Side-chain changes in a minibinder against a Roadblock/LAMTOR2 protein

The target was a Roadblock/LAMTOR2 domain-containing protein from Neisseriaceae, with this sequence: MFMNAQMIQLTLNELNASSEDILASALISNDGLPVVTALSADVDGDRVGGMTAALLSLGTRVTKELRCGNMNQVIVRGDEGYLLLLEANEEMVLVVTAKEDAKLGLILFQARSAIKNLWN

Its site combined a hydrophobic patch, exposed backbone and several acidic side chains. The starting design was a 77-residue minibinder: MTKEELLARADRREENSKARVKEILDMGGSPAEKRRKLRPVLEVVNIAMEAYGKNDAEVLKKYDKLADYVKRQIANV

A model of the two together, with the target as the first chain:
């Protein structure tokens, strides 16, 4: 089902607003090109896209090599925050960043809910 | 974004989307499965068109032409 860019932007904005712990989000195609972003002005969306594509490529190769099945998410935890990459469909990924003290399970639930709303 | 940057992004979308269409068409499988895989490719193009082509006719035309190309591939599977 087709979803327009305005509705996607609203969904990303709502996701960011749903929790004080969510810092930013973006819908990025698997090849690393941003499609719709809700990032702060000082963040380069093209760089986020490129790093996302690299992580997806490596994750896919690792899950295949180690027989982990189909990769559907990547989580990177740093000492000041999380990066989440969640499969949105076969061609796109939802990127979310969150504060270090965020409750990961809740952030994942909110992000998956946003993905469901993209396709409704 | 400058117009030059928007045109370059549209060109990258075209290159990547056409490569993905070719990959899908070269797969084994039924026409129905190929159409299923091609629809998200069209979705990416349509969303990008709305996000980046809204305010410049030349940028919009590039995305619109690419969307038409993908639609034709879906129809011709």
């Amino acid at each position: 089902m087709f979803m327009n860019a305005q509705m996607i932007q609203l969904t990303l904005n709502e996701l960011n607003a749903s929790s004080e712990d969510i810092l930013a989000s973006a819908l990025i195609s698997n090849d690393g090109l941003p499609v719709v972003t809700a990032l702060s002005a000082d963040v380069d969306g093209d760089r986020v896209g490129g790093m996302t594509a690299a992580l997806l490529s490596l994750g896919t190769r690792v899950t295949k090599e180690l027989r982990c099945g189909n990769m559907n998410q990547v989580i990177v935890r740093g000492d000041e925050g999380y990066l989440l990459l969640l499969e949105a469909n076969e061609e796109m990924v939802l990127v979310v960043t969150a504060k270090e003290d965020a409750k990961l399970g809740l952030i994942l639930f909110q992000a998956r809910s946003a993905i469901k709303n993209l396709w409704n | 974004m400058t117009k030059e940057e928007l045109l370059a992004r549209a060109d990258r979308r075209e290159e990547n989307s056409k490569a993905r269409v070719k990959e899908i068409l070269d797969m084994g499988g039924s026409p129905a499965e190929k159409r299923r895989k091609l629809r998200p490719v069209l979705e990416v193009v349509n969303i990008a068109m709305e996000a980046y082509g809204k305010n410049d006719a030349e940028v919009l035309k590039k995305y619109d032409k690419l969307a038409d190309y993908v639609k034709r591939q879906i129809a011709n599977v």

The binder's first helix faced target Ser29, Asp31, Leu33, Asp46 and Glu91. Its second helix reached the target's N-terminus and covered the patch formed by Ala5, Ile8, Val35 and Met92. All structures and outcomes here were computed, not measured. Each step mutated the best binder so far, called the parent.

Step 1 was Arg9Trp/Ile47Phe. Binder Arg9 had formed a salt bridge with target Asp46, and binder Ile47 had rested on the hydrophobic patch. The predicted binding call was a loss. The variant could not be placed reliably on the target, so no contacts were available to explain the result.

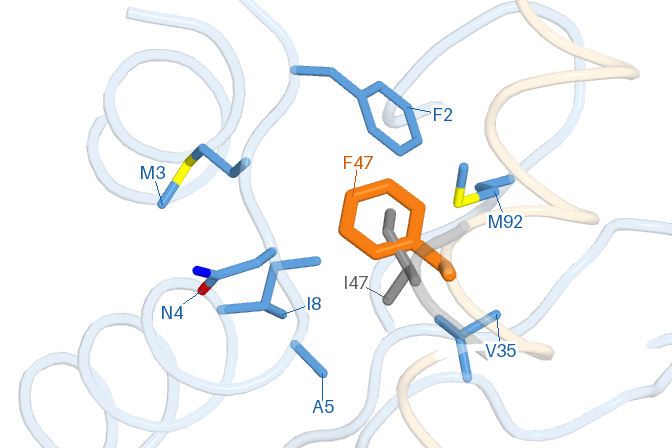
Ile47Phe is shown near target Ala5, Ile8, Val35 and Met92, with the old side chain gray, the new one orange and target residues blue. Dashes in these pictures mark polar contacts in a single prediction; the text counts only contacts that most of the models share.

Step 2 was Glu50Gln, in the second helix. The glutamate had touched target Asn4 and Ala5 and hydrogen-bonded to the Ala5 backbone. The variant was predicted to engage the target far more tightly, and it became the parent. Glutamine kept the hydrogen bond and the Asn4 contact, though not the packing on Ala5. Shedding a negative charge near an acidic target, while still satisfying the backbone, probably helped.

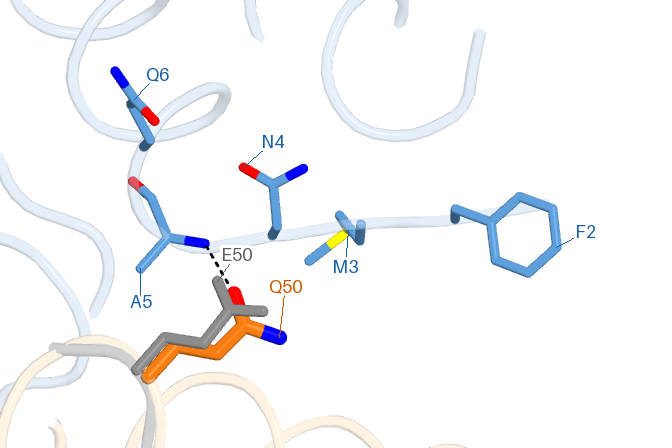
Glu50Gln is shown beside target Asn4 and Ala5.

Step 3, Arg20His, replaced a first-helix arginine that had lain against target Glu91 in a salt bridge. This pushed modeled binding sharply downward. Histidine made only a hydrogen bond to Glu91, and binder Val41 lost contact with that residue. A shorter, mostly neutral side chain was probably a poor partner for the carboxylate.

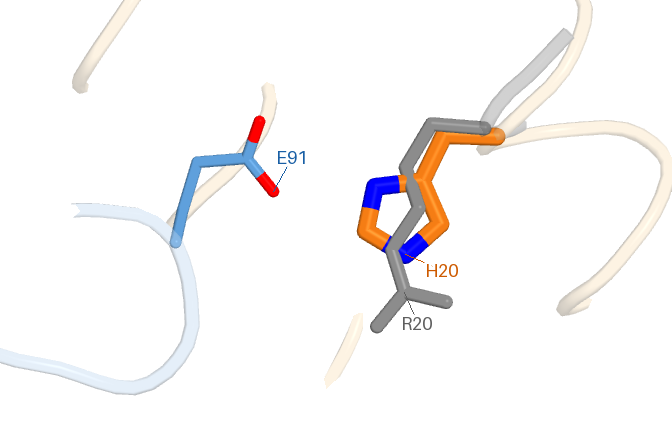
Arg20His is shown with target Glu91.

Step 4 was Ile47Phe alone. In this parent the isoleucine had touched target Met3, Ala5, Ile8, Val35 and Met92. The variant's computed affinity came out far behind the parent's. The ring reached target Trp119 but left Ala5, and binder Tyr52 lost its packing and backbone hydrogen bond with target Val35. The extra bulk seemed to unsettle the neighboring fit.

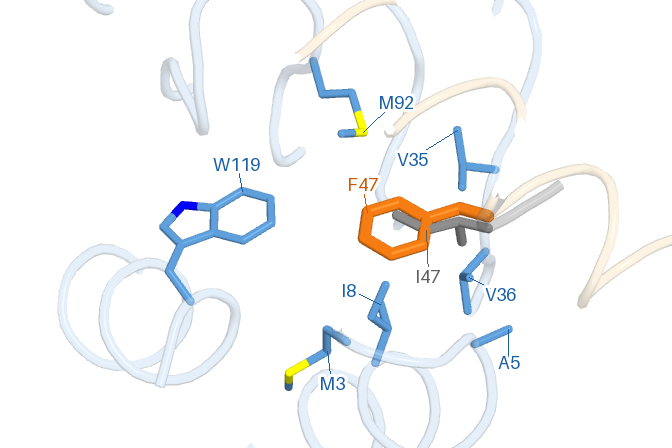
Ile47Phe is shown among target Met3, Ala5, Ile8, Val35, Met92 and Trp119.

Step 5 was Arg12Tyr/Asn16Val, both in the first helix. The arginine had leaned on target Leu33, and the asparagine had touched and hydrogen-bonded to target Asp31. Relative to the parent, the pair made a much poorer predicted binder. Tyrosine left Leu33 and only grazed Asp31, while valine met that carboxylate with no way to hydrogen-bond. Either change could have been responsible.

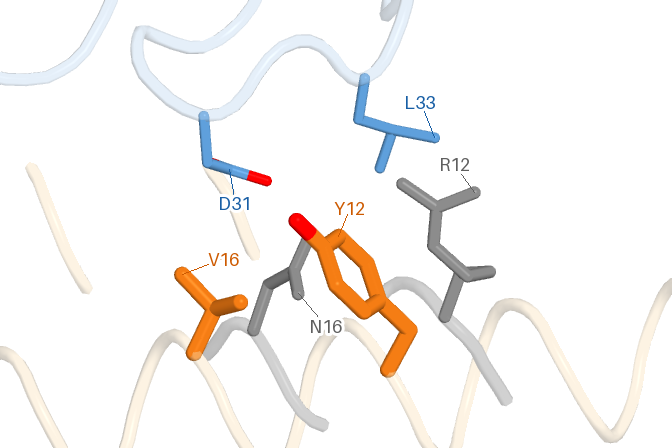
Arg12Tyr and Asn16Val are shown with target Asp31 and Leu33.

Step 6 was Asn16His/Ala51Ile. The asparagine had bonded to target Asp31, while the second-helix alanine had scarcely reached target Ala5 and Val35. As modeled, the pair appeared to impair binding. Histidine touched Asp31 without the hydrogen bond. Isoleucine met target Ala5 and Val36, but binder Tyr52 came away from target Val35, so the added packing may not have repaid what was lost.

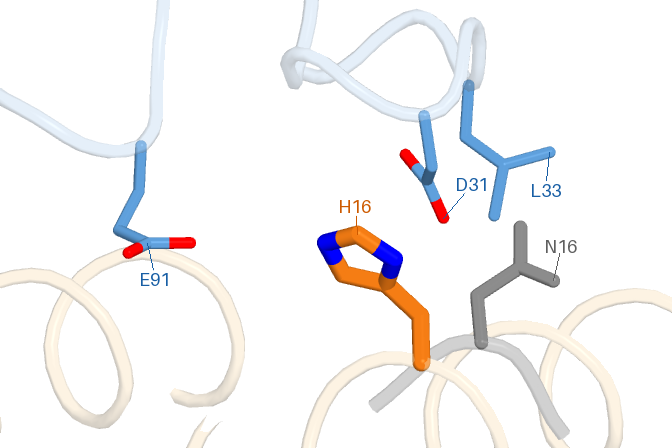
Asn16His is shown near target Asp31, Leu33 and Glu91.

Step 7, Ala51Thr, changed only that alanine at the edge of target Ala5 and Val35. The computed binding call was a large gain, and the variant became the parent. Threonine hydrogen-bonded to the Val35 backbone, taking over from binder Tyr52, which now packed against target Pro34. Binder Val44 also reached target Ser29, and binder Gln50 settled on target Ala5. A small side chain with a hydroxyl probably suited the exposed backbone and seated the helix better.

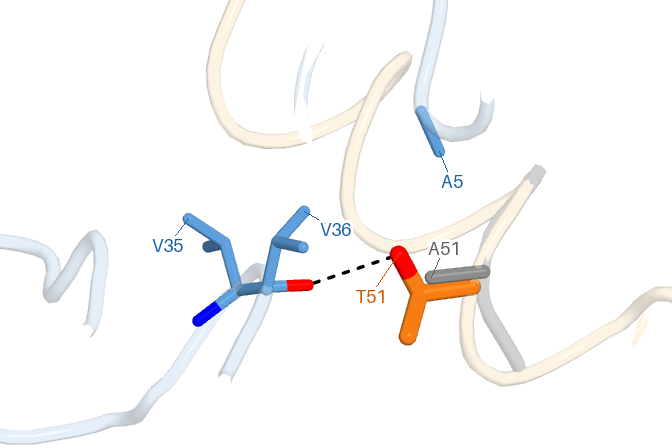
Ala51Thr is shown with target Ala5, Val35 and Val36.

Step 8 was Arg12Met/Tyr52Phe. The arginine had touched target Leu33, and the tyrosine had covered target Pro34 and Val35 while bonding to the Pro34 backbone. The variant was expected to engage the target about as tightly as the parent, which was retained. Methionine still touched Leu33, and phenylalanine kept only the Pro34 packing. Both the charge and the hydroxyl looked dispensable, although opposing effects could have canceled.

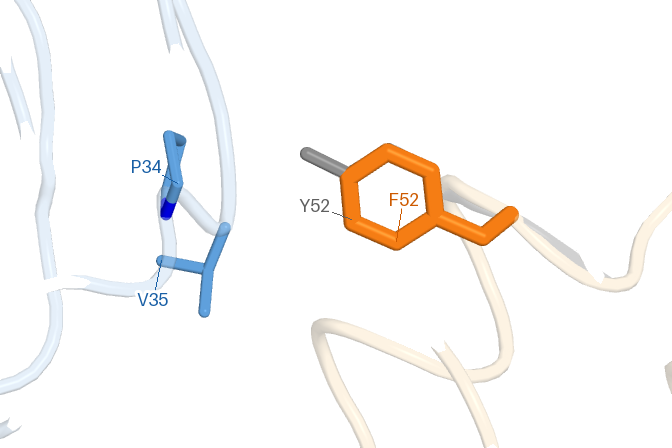
Tyr52Phe is shown against target Pro34 and Val35.

Step 9 was Val41Lys/Gln50Leu, both in the second helix. The valine had touched target Glu91, and the glutamine had touched target Asn4 and Ala5, bonding to the latter's backbone. The pair moved predicted binding downward. Lysine gained a salt bridge to Glu91, but leucine lost the hydrogen bond and hardly reached Ala5. Salt bridges from binder Arg13 to target Asp31 and from binder Lys37 to target Glu90 also disappeared, and together these losses likely outweighed the new contacts.

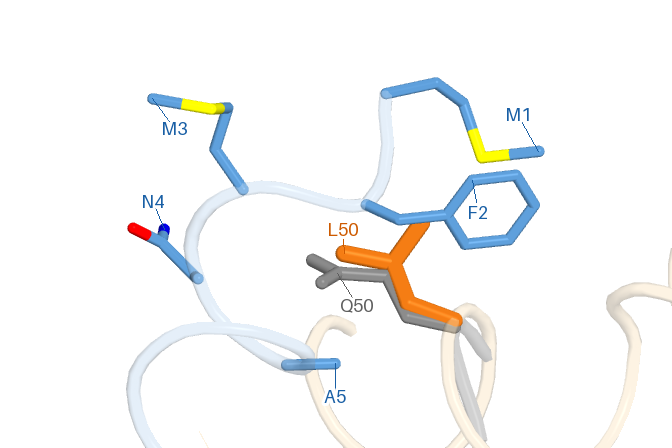
Gln50Leu is shown beside target Met1 through Ala5.

Step 10 was Arg12Lys/Ala48Ser. The arginine had rested on target Leu33, and the second-helix alanine had just brushed target Val35. Predicted affinity came out ahead, and both mutations were carried forward. The new residues made much the same contacts as the old. Elsewhere, binder Glu43 gained contact with target Met1 and a hydrogen bond to the target Phe2 backbone, while binder Ile47 left target Met92. A subtle repositioning may have helped, but neither mutation could be credited alone.

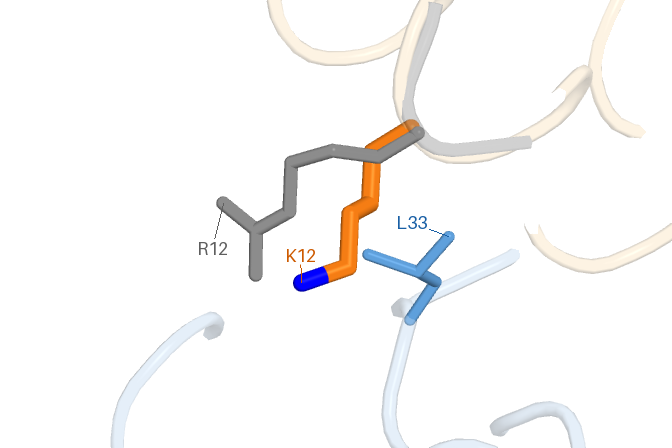
Arg12Lys is shown with target Leu33.

Step 11, Gln50His, replaced the glutamine that had lain against target Asn4 and Ala5 and bonded to the Ala5 backbone. It made a poorer predicted binder than the parent. Histidine touched target Phe2 instead, and binder Glu43 lost its hold on the target's N-terminus. The rigid ring probably could not reproduce the amide's hydrogen-bond geometry.

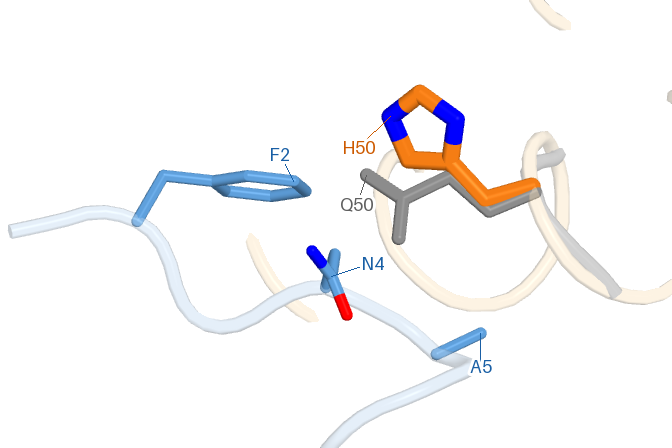
Gln50His is shown with target Phe2, Asn4 and Ala5.

Step 12 was Arg13Leu. This first-helix arginine had hydrogen-bonded to target Ser29, formed a salt bridge with target Asp31 and lain along target Leu33. In the model, the mutation appeared to weaken binding. Leucine kept only the Leu33 contact, binder Asn16 lost its bond to Asp31, and binder Glu43 released the target's N-terminus. Hydrophobic contact apparently could not replace arginine's polar interactions.

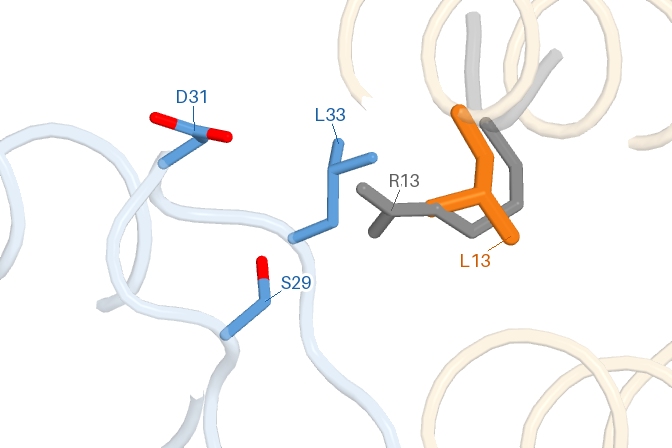
Arg13Leu is shown with target Ser29, Asp31 and Leu33.

Step 13, Arg13Val, put a shorter, branched residue where arginine had joined target Ser29, Asp31 and Leu33. The predicted call was a large loss of binding. Valine likewise touched only Leu33, binder Glu43 again let go, and binder Val44 left target Ser29. Valine's smaller reach and weaker preference for helices may have added to the cost.

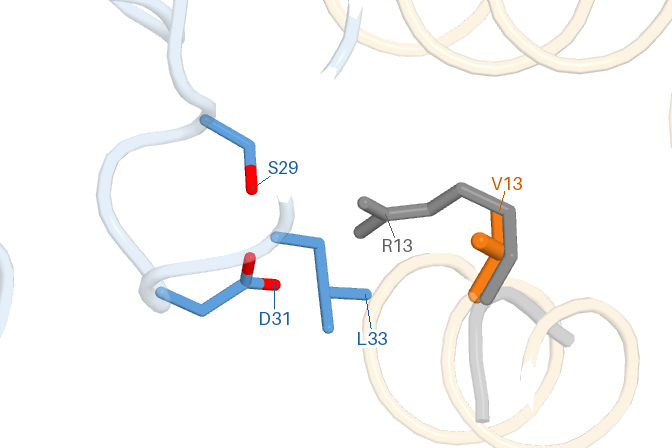
Arg13Val is shown near target Ser29, Asp31 and Leu33.

Step 14 was Glu43Asp/Val44Ile, in the second helix. The glutamate had touched target Met1 and bonded to the target Phe2 backbone, and the valine had touched target Ser29 and Met92. Modeled affinity fell behind the parent's. Aspartate touched target Met3 without a hydrogen bond, and isoleucine kept Met92 but traded Ser29 for target Glu91. Side-chain length seemed to matter at one or both positions.

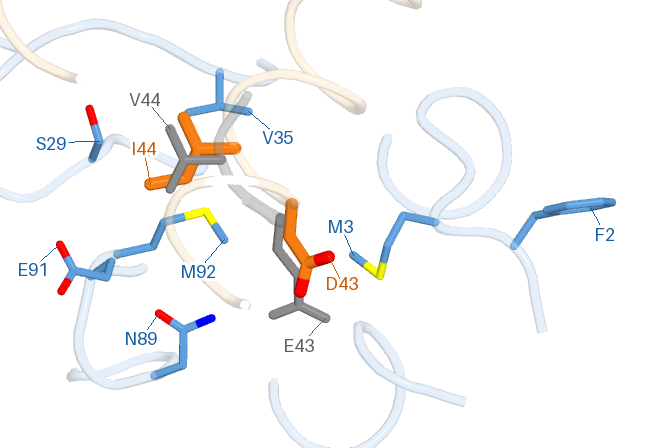
Glu43Asp and Val44Ile are shown among target Phe2, Met3, Ser29, Glu91 and Met92.

Step 15 was Ile47Trp/Thr51Ile. The isoleucine had sat against target Phe2, Ala5, Ile8 and Val35, and the threonine had bonded to the Val35 backbone. The variant was predicted to hold the target far less tightly than the parent. Tryptophan left Ala5 but added target Leu27, Met92 and Trp119, plus a bond to the target Met3 backbone. Binder Ile51 touched target Ala5 and Val36 without a hydrogen bond, and binder Glu43 lost its contacts. Crowding and lost polar bonds plausibly outweighed the broader packing.

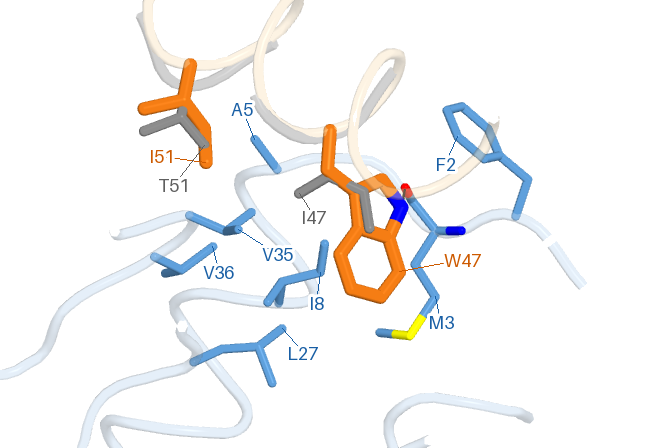
Ile47Trp and Thr51Ile are shown among target Phe2, Met3, Ala5, Ile8, Leu27, Val35 and Val36.

Step 16, Arg13Phe, placed a ring where arginine had engaged target Ser29, Asp31 and Leu33. It drove computed binding steeply downward. Phenylalanine lay against target Leu33 and Val35 but made neither polar interaction, and binder Asn16 lost its bond to Asp31. Depriving that carboxylate of its partners was the likely cost.

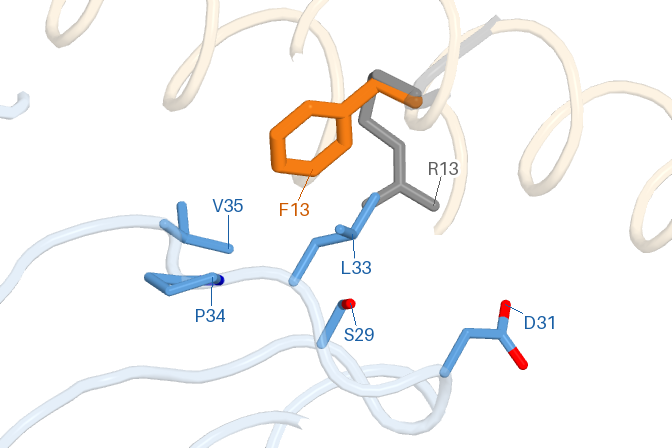
Arg13Phe is shown with target Ser29, Asp31, Leu33, Pro34 and Val35.

Step 17 was Lys12Asn/Glu43Pro. The lysine had touched target Leu33, and the glutamate had held target Met1 and the Phe2 backbone. Relative to the parent, the pair gave a weaker predicted binder. The Leu33 and Met1 contacts survived, but the Phe2 hydrogen bond went, as did the one from binder Asn16 to target Asp31. Proline may also have distorted the helix, though its effect was not isolated.

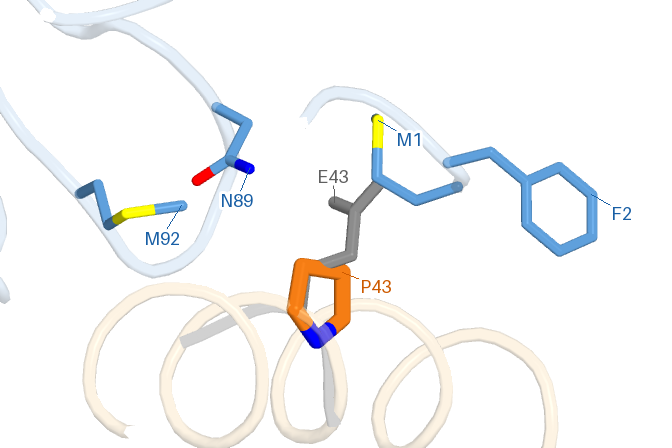
Glu43Pro is shown near target Met1, Phe2, Asn89 and Met92.

Step 18 was Arg9Asn/Thr51Ala. The arginine had paired with target Asp46, and the threonine had bonded to the target Val35 backbone. As modeled, the pair appeared to impair binding. Both interactions vanished, with asparagine only skimming target Leu33 and alanine scarcely meeting target Ala5 and Val35. Binder Tyr52 regained its bond to Val35, apparently without making up the difference.

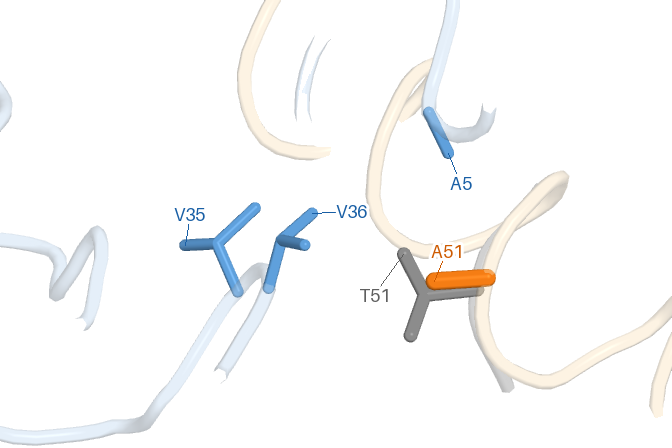
Thr51Ala is shown with target Ala5, Val35 and Val36.

The best design overall came from step 10 and carried Arg12Lys/Ala48Ser/Glu50Gln/Ala51Thr. It was predicted to bind far better than the start, with a confidently modeled interface. Its sequence was: MTKEELLARADKREENSKARVKEILDMGGSPAEKRRKLRPVLEVVNISMQTYGKNDAEVLKKYDKLADYVKRQIANV

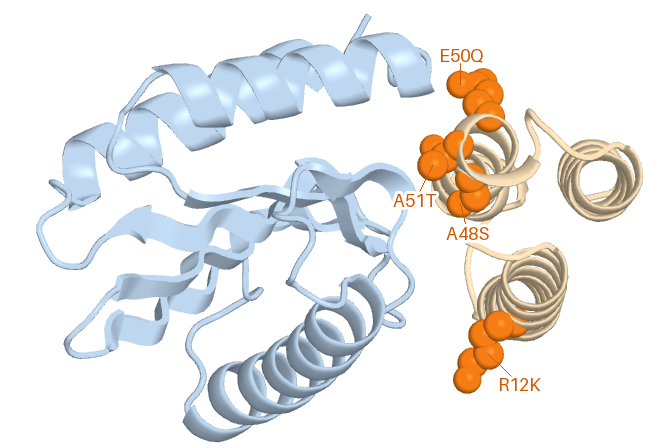
The whole final complex is shown with the target pale blue, the binder pale orange and the side chains that differ from the start as orange spheres.

On the binder's first helix, the predictions favored charged and polar partners for the target's acids: Arg13 for target Ser29 and Asp31, and Arg20 for target Glu91. Binder Arg9 and Asn16 fitted that pattern, though they were changed only in paired mutations. Position 12, over target Leu33, seemed to accept long, flexible side chains.

On the second helix, they favored a medium-sized hydrophobic residue, Ile47, on the patch, with Glu43, Gln50 and Thr51 hydrogen-bonding to the target backbone at Phe2, Ala5 and Val35, respectively. Support was clearest for neutral Gln50 and small, polar Thr51, while the ring at position 52 appeared not to need its hydroxyl. The predictions disfavored aromatic bulk at binder position 47, hydrophobic residues at 13, histidine at 20 or 50, and generally giving up a well-placed polar bond for more packing.